# Side-chain substitutions in a minibinder against FlhD

The target is the flagellar transcriptional regulator FlhD from *Burkholderia mallei*.

Target sequence: MSATSEMLAEINEVNLSYLLLAQRLLREDKAMGMFRMGISEELADVLVNLTLAQTVKLAASNQMLCRFRFDDHALLSSLADKGRSSAVSHAHSAILMAGQPVESLR

Starting binder sequence: MSARQRRIRRKIRLFLFAFPFFFPGADLDMIQDMLDDLDDPSISEREILRRFRDFAEELEKDNPGVGDDYDDDMDFLFS

The predicted pose of the binder on its target:
Amino acid sequence: MSATSEMLAEINEVNLSYLLLAQRLLREDKAMGMFRMGISEELADVLVNLTLAQTVKLAASNQMLCRFRFDDHALLSSLADKGRSSAVSHAHSAILMAGQPVESLR
Amino acid sequence: MSARQRRIRRKIRLFLFAFPFFFPGADLDMIQDMLDDLDDPSISEREILRRFRDFAEELEKDNPGVGDDYDDDMDFLFS
């Protein structure tokens, strides 16, 4: 099996796990599921109603369906810089996470 | 193994992995047996598809509604 084919299989499997988790979270508690996934109500309604076949077809994409909740290099750099004071790093992370609305995380 | 056969086996694996989430009563040993067949390169593409069909028919007996999307699943596998 080629390295490219192996990477596509891994992408597909992550996509499937992502979709199944989203469906489970949304069915258990729609508002909390939307918050944890960082998705709009419109997208949540689509995801929660996917059939098995639709879910598998969507997961078989060659690109990741999920993406980073936020594109803030300062937050990611702060987390990677754990050799510095962790209290400062945690405070920065909490501030950034608290300040980002779900809609902007697209 | 051809690129086409690898793609087909990958799609079947996704189906098998998803199945228990949609049908919680699914026979996990039967699913694992099918997954093991997918990892066996000595089994031909034709035989894999035949075994998958037999698998789906057996699951339908215990989980009514599995067959509702079967034709779409076959189209997907060959696309």

All structures and outcomes described here are computed predictions, not laboratory measurements.

## Binder side chains around target Leu52 and Val56

Trial 1. With Asp72Glu + Asp73Phe, predicted binding comes out about equal to that of the starting design. The original aspartates, in binder helix 4, only graze target Lys57 and Ala53. The longer Glu72 lies against target Ala53, Val56 and Lys57, and Phe73 reaches Val56. The binder also shifts, gaining a salt bridge from its Arg7 to target Glu6 but losing other helix 1 contacts. These changes may offset each other, and the pair is not kept.

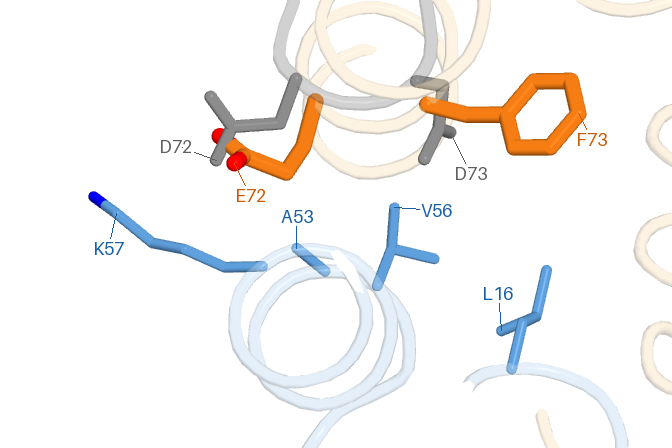
Asp72Glu + Asp73Phe, with the old binder overlaid on the new pose, old side chains in gray, new ones in orange, and target Leu16, Ala53, Val56 and Lys57 in blue. These views use one predicted model apiece and draw its polar contacts as dashes; the text goes by what most predictions agree on, which may be fewer bonds.

Trial 2. If Lys11Trp + Phe22Met is made, the binder is predicted to bind far worse. In helix 1, Lys11 only brushes target Val56, whereas Phe22 sits among target Leu20, Thr51, Leu52 and Thr55. The variant cannot be placed reliably on the target. Flexible methionine may fill the ring's site poorly, or tryptophan may crowd the interface. Both are discarded.

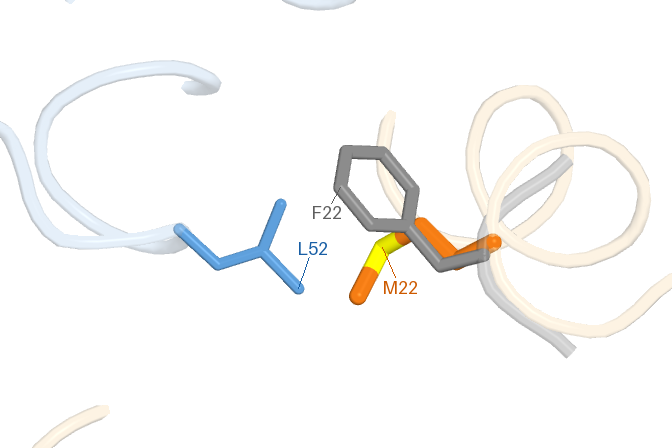
Phe22Met near target Leu52, with the old binder overlaid on the new pose.

Trial 3. If the binder is altered by Phe19Tyr + Phe76Trp, it is expected to bind about as strongly. Like the rings they replace, Tyr19 in helix 1 rests on target Leu52, and Trp76 in helix 4 covers target Val56, Lys57 and Ala60. Both sites appear to accept a larger aromatic group, but the starting design remains the best so far.

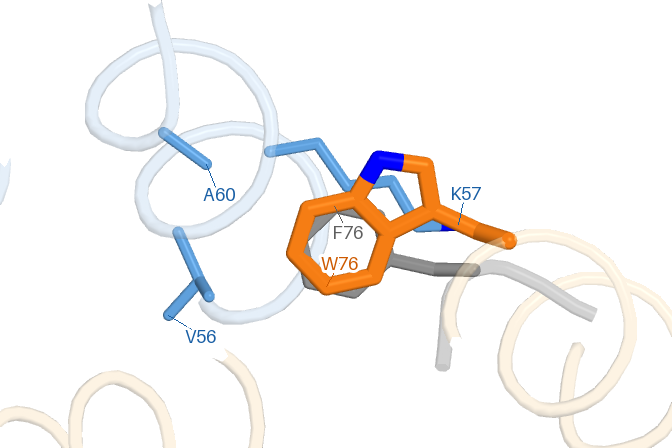
Phe76Trp beside target Val56, Lys57 and Ala60.

Trial 4. With Phe76Asp, modelled binding comes out far weaker than for the best design so far. The ring that covers target Val56, Lys57 and Ala60 is gone, and no dependable binding arrangement emerges. A short, charged side chain probably cannot replace nonpolar packing on which this version of the binder relies. Phe76 stays.

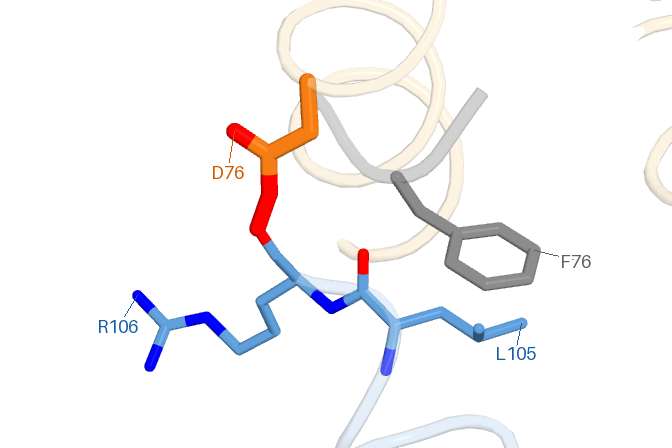
Phe76Asp with target Leu105 and Arg106, the old binder superposed on the new pose.

Trial 5. If Leu14Tyr + Phe23Val is made, the binder is predicted to bind much worse. Leu14 in helix 1 nestles among target Asn12, Glu13, Leu16, Val56 and Ala60, while Phe23 in the following loop touches target Leu52. The variant's position on the target is uncertain. Tyrosine may be too bulky and polar for the enclosed leucine site, although the shorter reach of valine could also matter. Neither is kept.

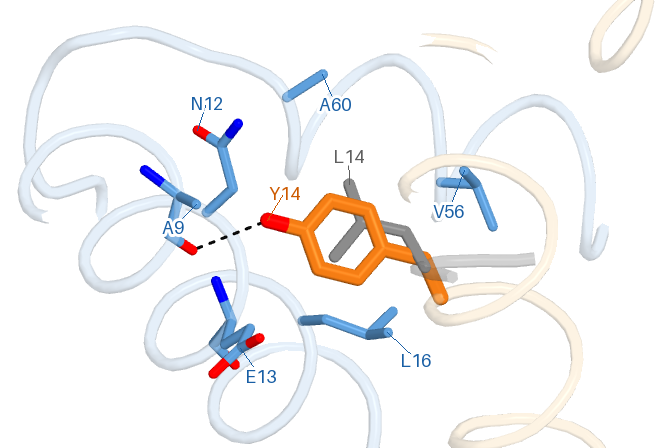
Leu14Tyr among target Ala9, Asn12, Glu13, Leu16, Val56 and Ala60.

Trial 6. If the binder carries Phe19Ile, it is expected to bind more strongly. Phe19 presses against target Leu52, whereas isoleucine hardly reaches it. Contacts from binder Phe17 to target Leu16 and from binder Asp69 to target Ala53 also disappear, so the contacts do not explain the gain. Ile19 is carried forward.

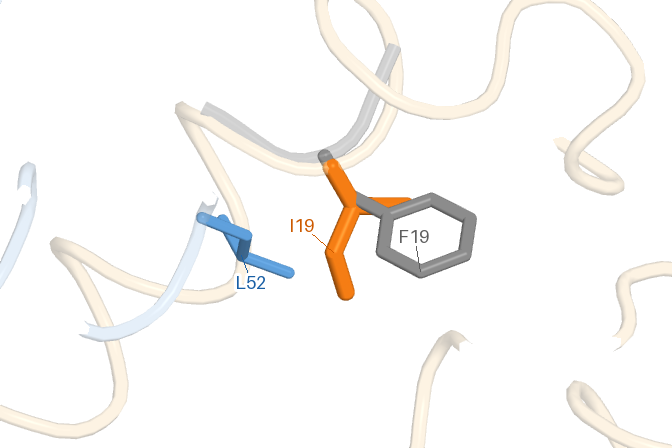
Phe19Ile beside target Leu52.

## Binder side chains facing target Glu13 and Lys57

Trial 7. With Phe17Lys + Phe76Asp, computed binding is about level with the best design so far. In helix 1, Lys17 preserves the ring's packing against target Glu13 and adds a salt bridge to it. Asp76 gives up packing on target Val56, Lys57 and Ala60 for a salt bridge with Lys57. Given trial 4, either Lys17 or the inherited Ile19 may be compensating for the missing Phe76 ring. The pair is not adopted.

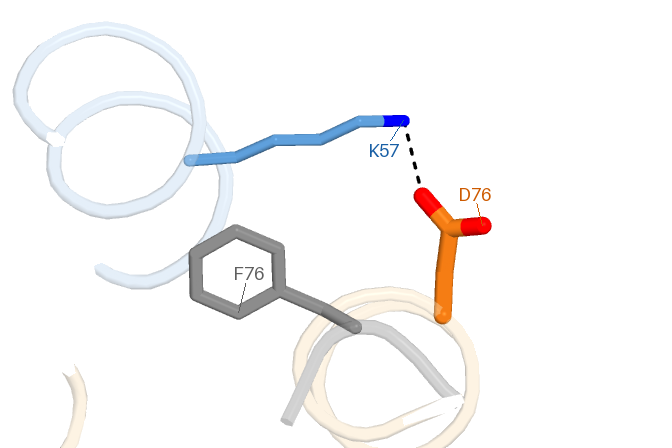
Phe76Asp beside target Lys57, with the old binder overlaid on the new pose.

Trial 8. If Arg13Lys is made, the binder is predicted to bind about equally well. Both side chains are positively charged, and from this helix 1 position both only skim target Glu13. Changes elsewhere, including a salt bridge from binder Asp72 to target Lys57, bring no clear advantage. Arg13 stays.

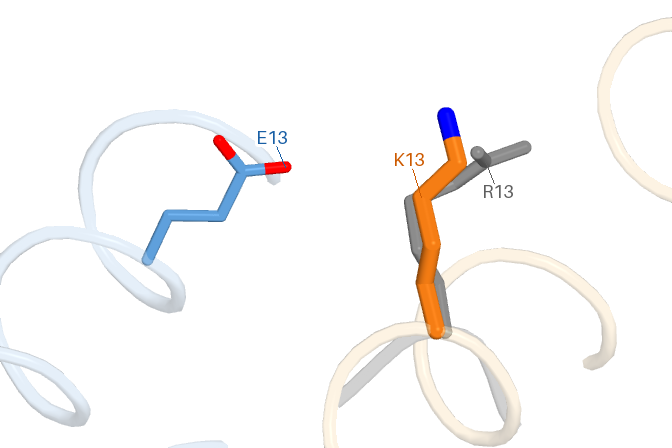
Arg13Lys beside target Glu13.

Trial 9. If the best design so far receives Phe76Asp alone, it is expected to bind far less strongly. Without the ring against target Val56, Lys57 and Ala60, the binder again has no reliable placement, so Ile19 does not make up for the loss. This variant differs from that of trial 7 only at position 17, which suggests that Lys17 supports the interface there, plausibly through its salt bridge. Asp76 is discarded.

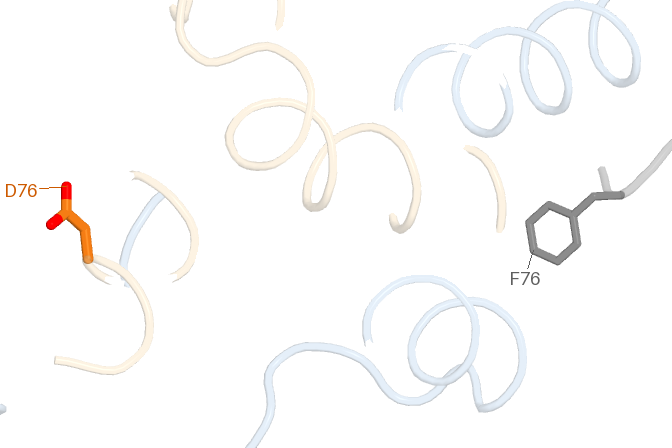
Phe76Asp, with the old binder overlaid on the new pose and no target residue near enough to draw.

Trial 10. With Phe17Lys + Asp72Glu, predicted binding comes out stronger than for the best design so far. Lys17 again adds a salt bridge to the packing against target Glu13, as its hydrocarbon stem and charged tip allow. Glu72, like the aspartate, only grazes target Lys57, and binder Phe21 gains contact with target Arg24. Lysine seems the likelier contributor, but this trial does not separate the substitutions. Both are carried forward.

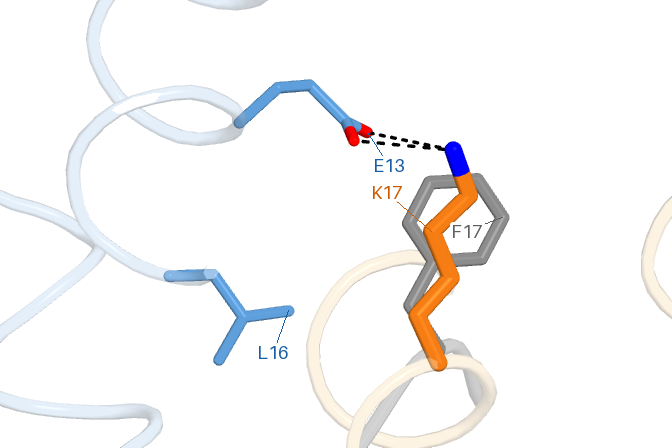
Phe17Lys beside target Glu13 and Leu16.

Trial 11. If Phe23Tyr + Phe76Asn is made, the binder is modelled to bind about as well. Tyr23 keeps the loop's contact with target Leu52, but Asn76 loses the ring's packing and finds no lasting partner. Elsewhere, binder Lys11 reaches target Ala60, and binder Asp69 forms a hydrogen bond to the backbone of target Leu52. As in trial 7, losing Phe76 seems tolerable when Lys17 is present. The pair is not kept.

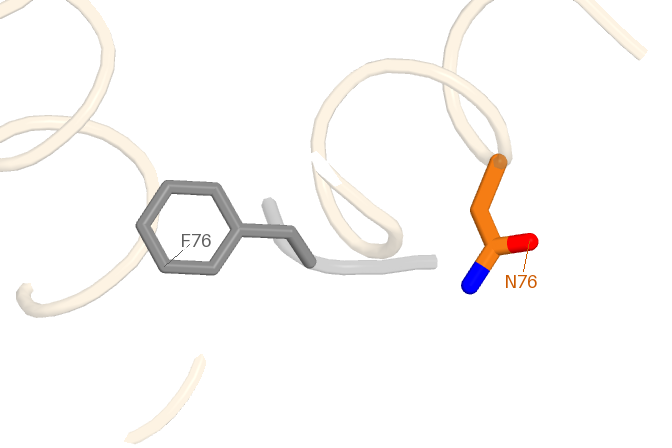
Phe76Asn, with the old binder superposed on the new pose and no target residue within drawing range.

## Contacts along binder helices 1 and 4

Trial 12. If the binder is altered by Arg6Gln + Phe15Ile, it is expected to bind roughly as strongly. Near the start of helix 1, Gln6 trades arginine's packing on target Met1 for a hydrogen bond to target Ser5. Further along, Phe15 spans target Leu52, Ala53 and Val56, while the smaller isoleucine retains only Val56. The lost packing may be dispensable or offset by the new contacts. Neither substitution is adopted.

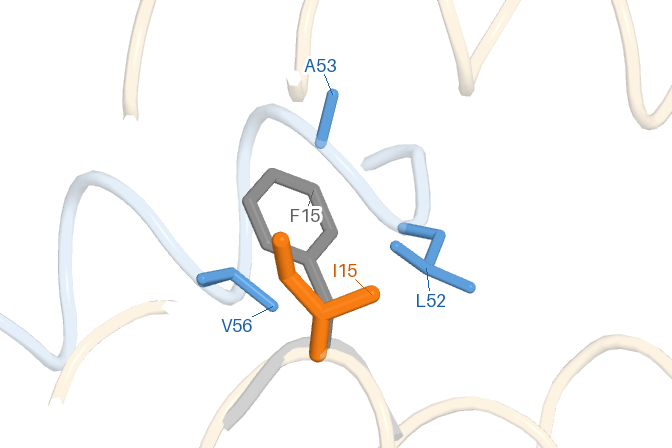
Phe15Ile beside target Leu52, Ala53 and Val56.

Trial 13. With Val66Phe + Asp73Phe, computed binding is stronger than for the best design so far. In helix 4, Val66 has no consistent contact with the target, but Phe66 reaches target Leu52. Phe73 exchanges the aspartate's salt bridge with target Lys57 for packing on target Val56, which binder Leu14 and Phe76 cease to cover. Binder Asp69 also gains a hydrogen bond to the backbone of target Ala53.

Burying more of this nonpolar patch plausibly outweighs the lost charge pair. Neither ring is tested alone, and Phe73 in a different combination brings no gain in trial 1, so the credit belongs to the pair. Both are carried forward.

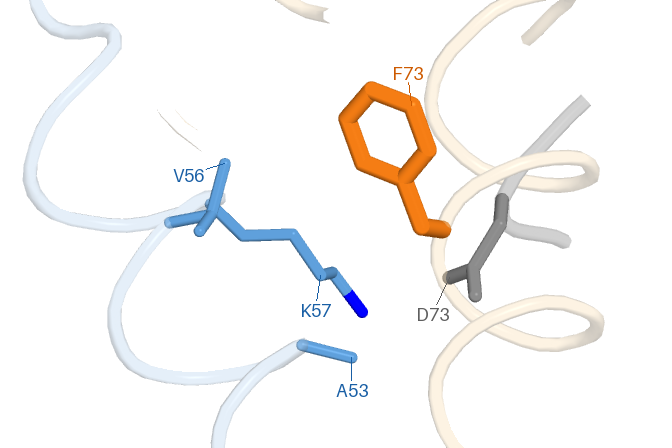
Asp73Phe beside target Ala53, Val56 and Lys57.

Trial 14. If Ile19Leu is made, the binder is predicted to bind about equally well. Leucine settles against target Leu52, which isoleucine only brushes. Phenylalanine and tyrosine also make this contact, so closer packing on Leu52 does not appear to be what matters at this position. Ile19 stays.

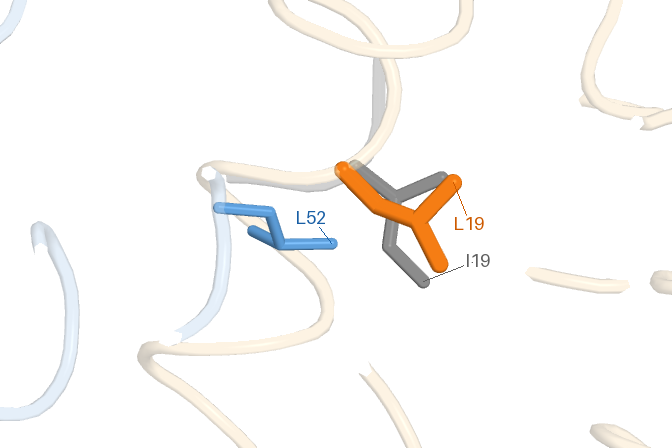
Ile19Leu beside target Leu52.

## The whole interface

The best design overall comes from trial 13 and carries Phe17Lys + Phe19Ile + Val66Phe + Asp72Glu + Asp73Phe. It is predicted to bind far better than the starting design, and its interface is modelled with confidence.

Final binder sequence: MSARQRRIRRKIRLFLKAIPFFFPGADLDMIQDMLDDLDDPSISEREILRRFRDFAEELEKDNPGFGDDYDEFMDFLFS

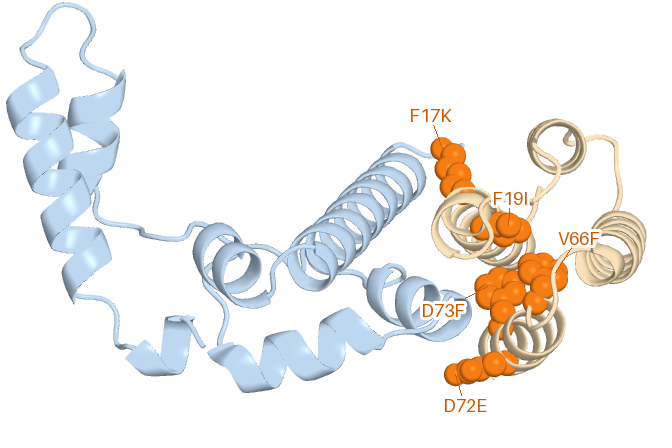
The final complex, with the target in pale blue, the binder in pale orange and side chains that differ from the start as orange spheres.

The predictions favor broad hydrophobic coverage of FlhD. Binder Leu14 fits against target Leu16 and Ala60, while binder Phe21 and Phe22 cover target Leu20. Phenylalanines at binder positions 15, 22, 23, 66, 73 and 76 line the target stretch from Leu52 to Ala60. At position 19, an aliphatic side chain appears preferable to a ring.

Around this core, the predictions favor complementary polar groups. Binder Lys17 pairs with target Glu13, and binder Glu72 with target Lys57. Binder Arg10 and Asp69 form hydrogen bonds to target Asn12 and the Ala53 backbone, respectively.

They disfavor aspartate at binder position 76 when Lys17 is absent, as well as the pairs Lys11Trp + Phe22Met and Leu14Tyr + Phe23Val, each of which replaces a closely packed hydrophobic side chain.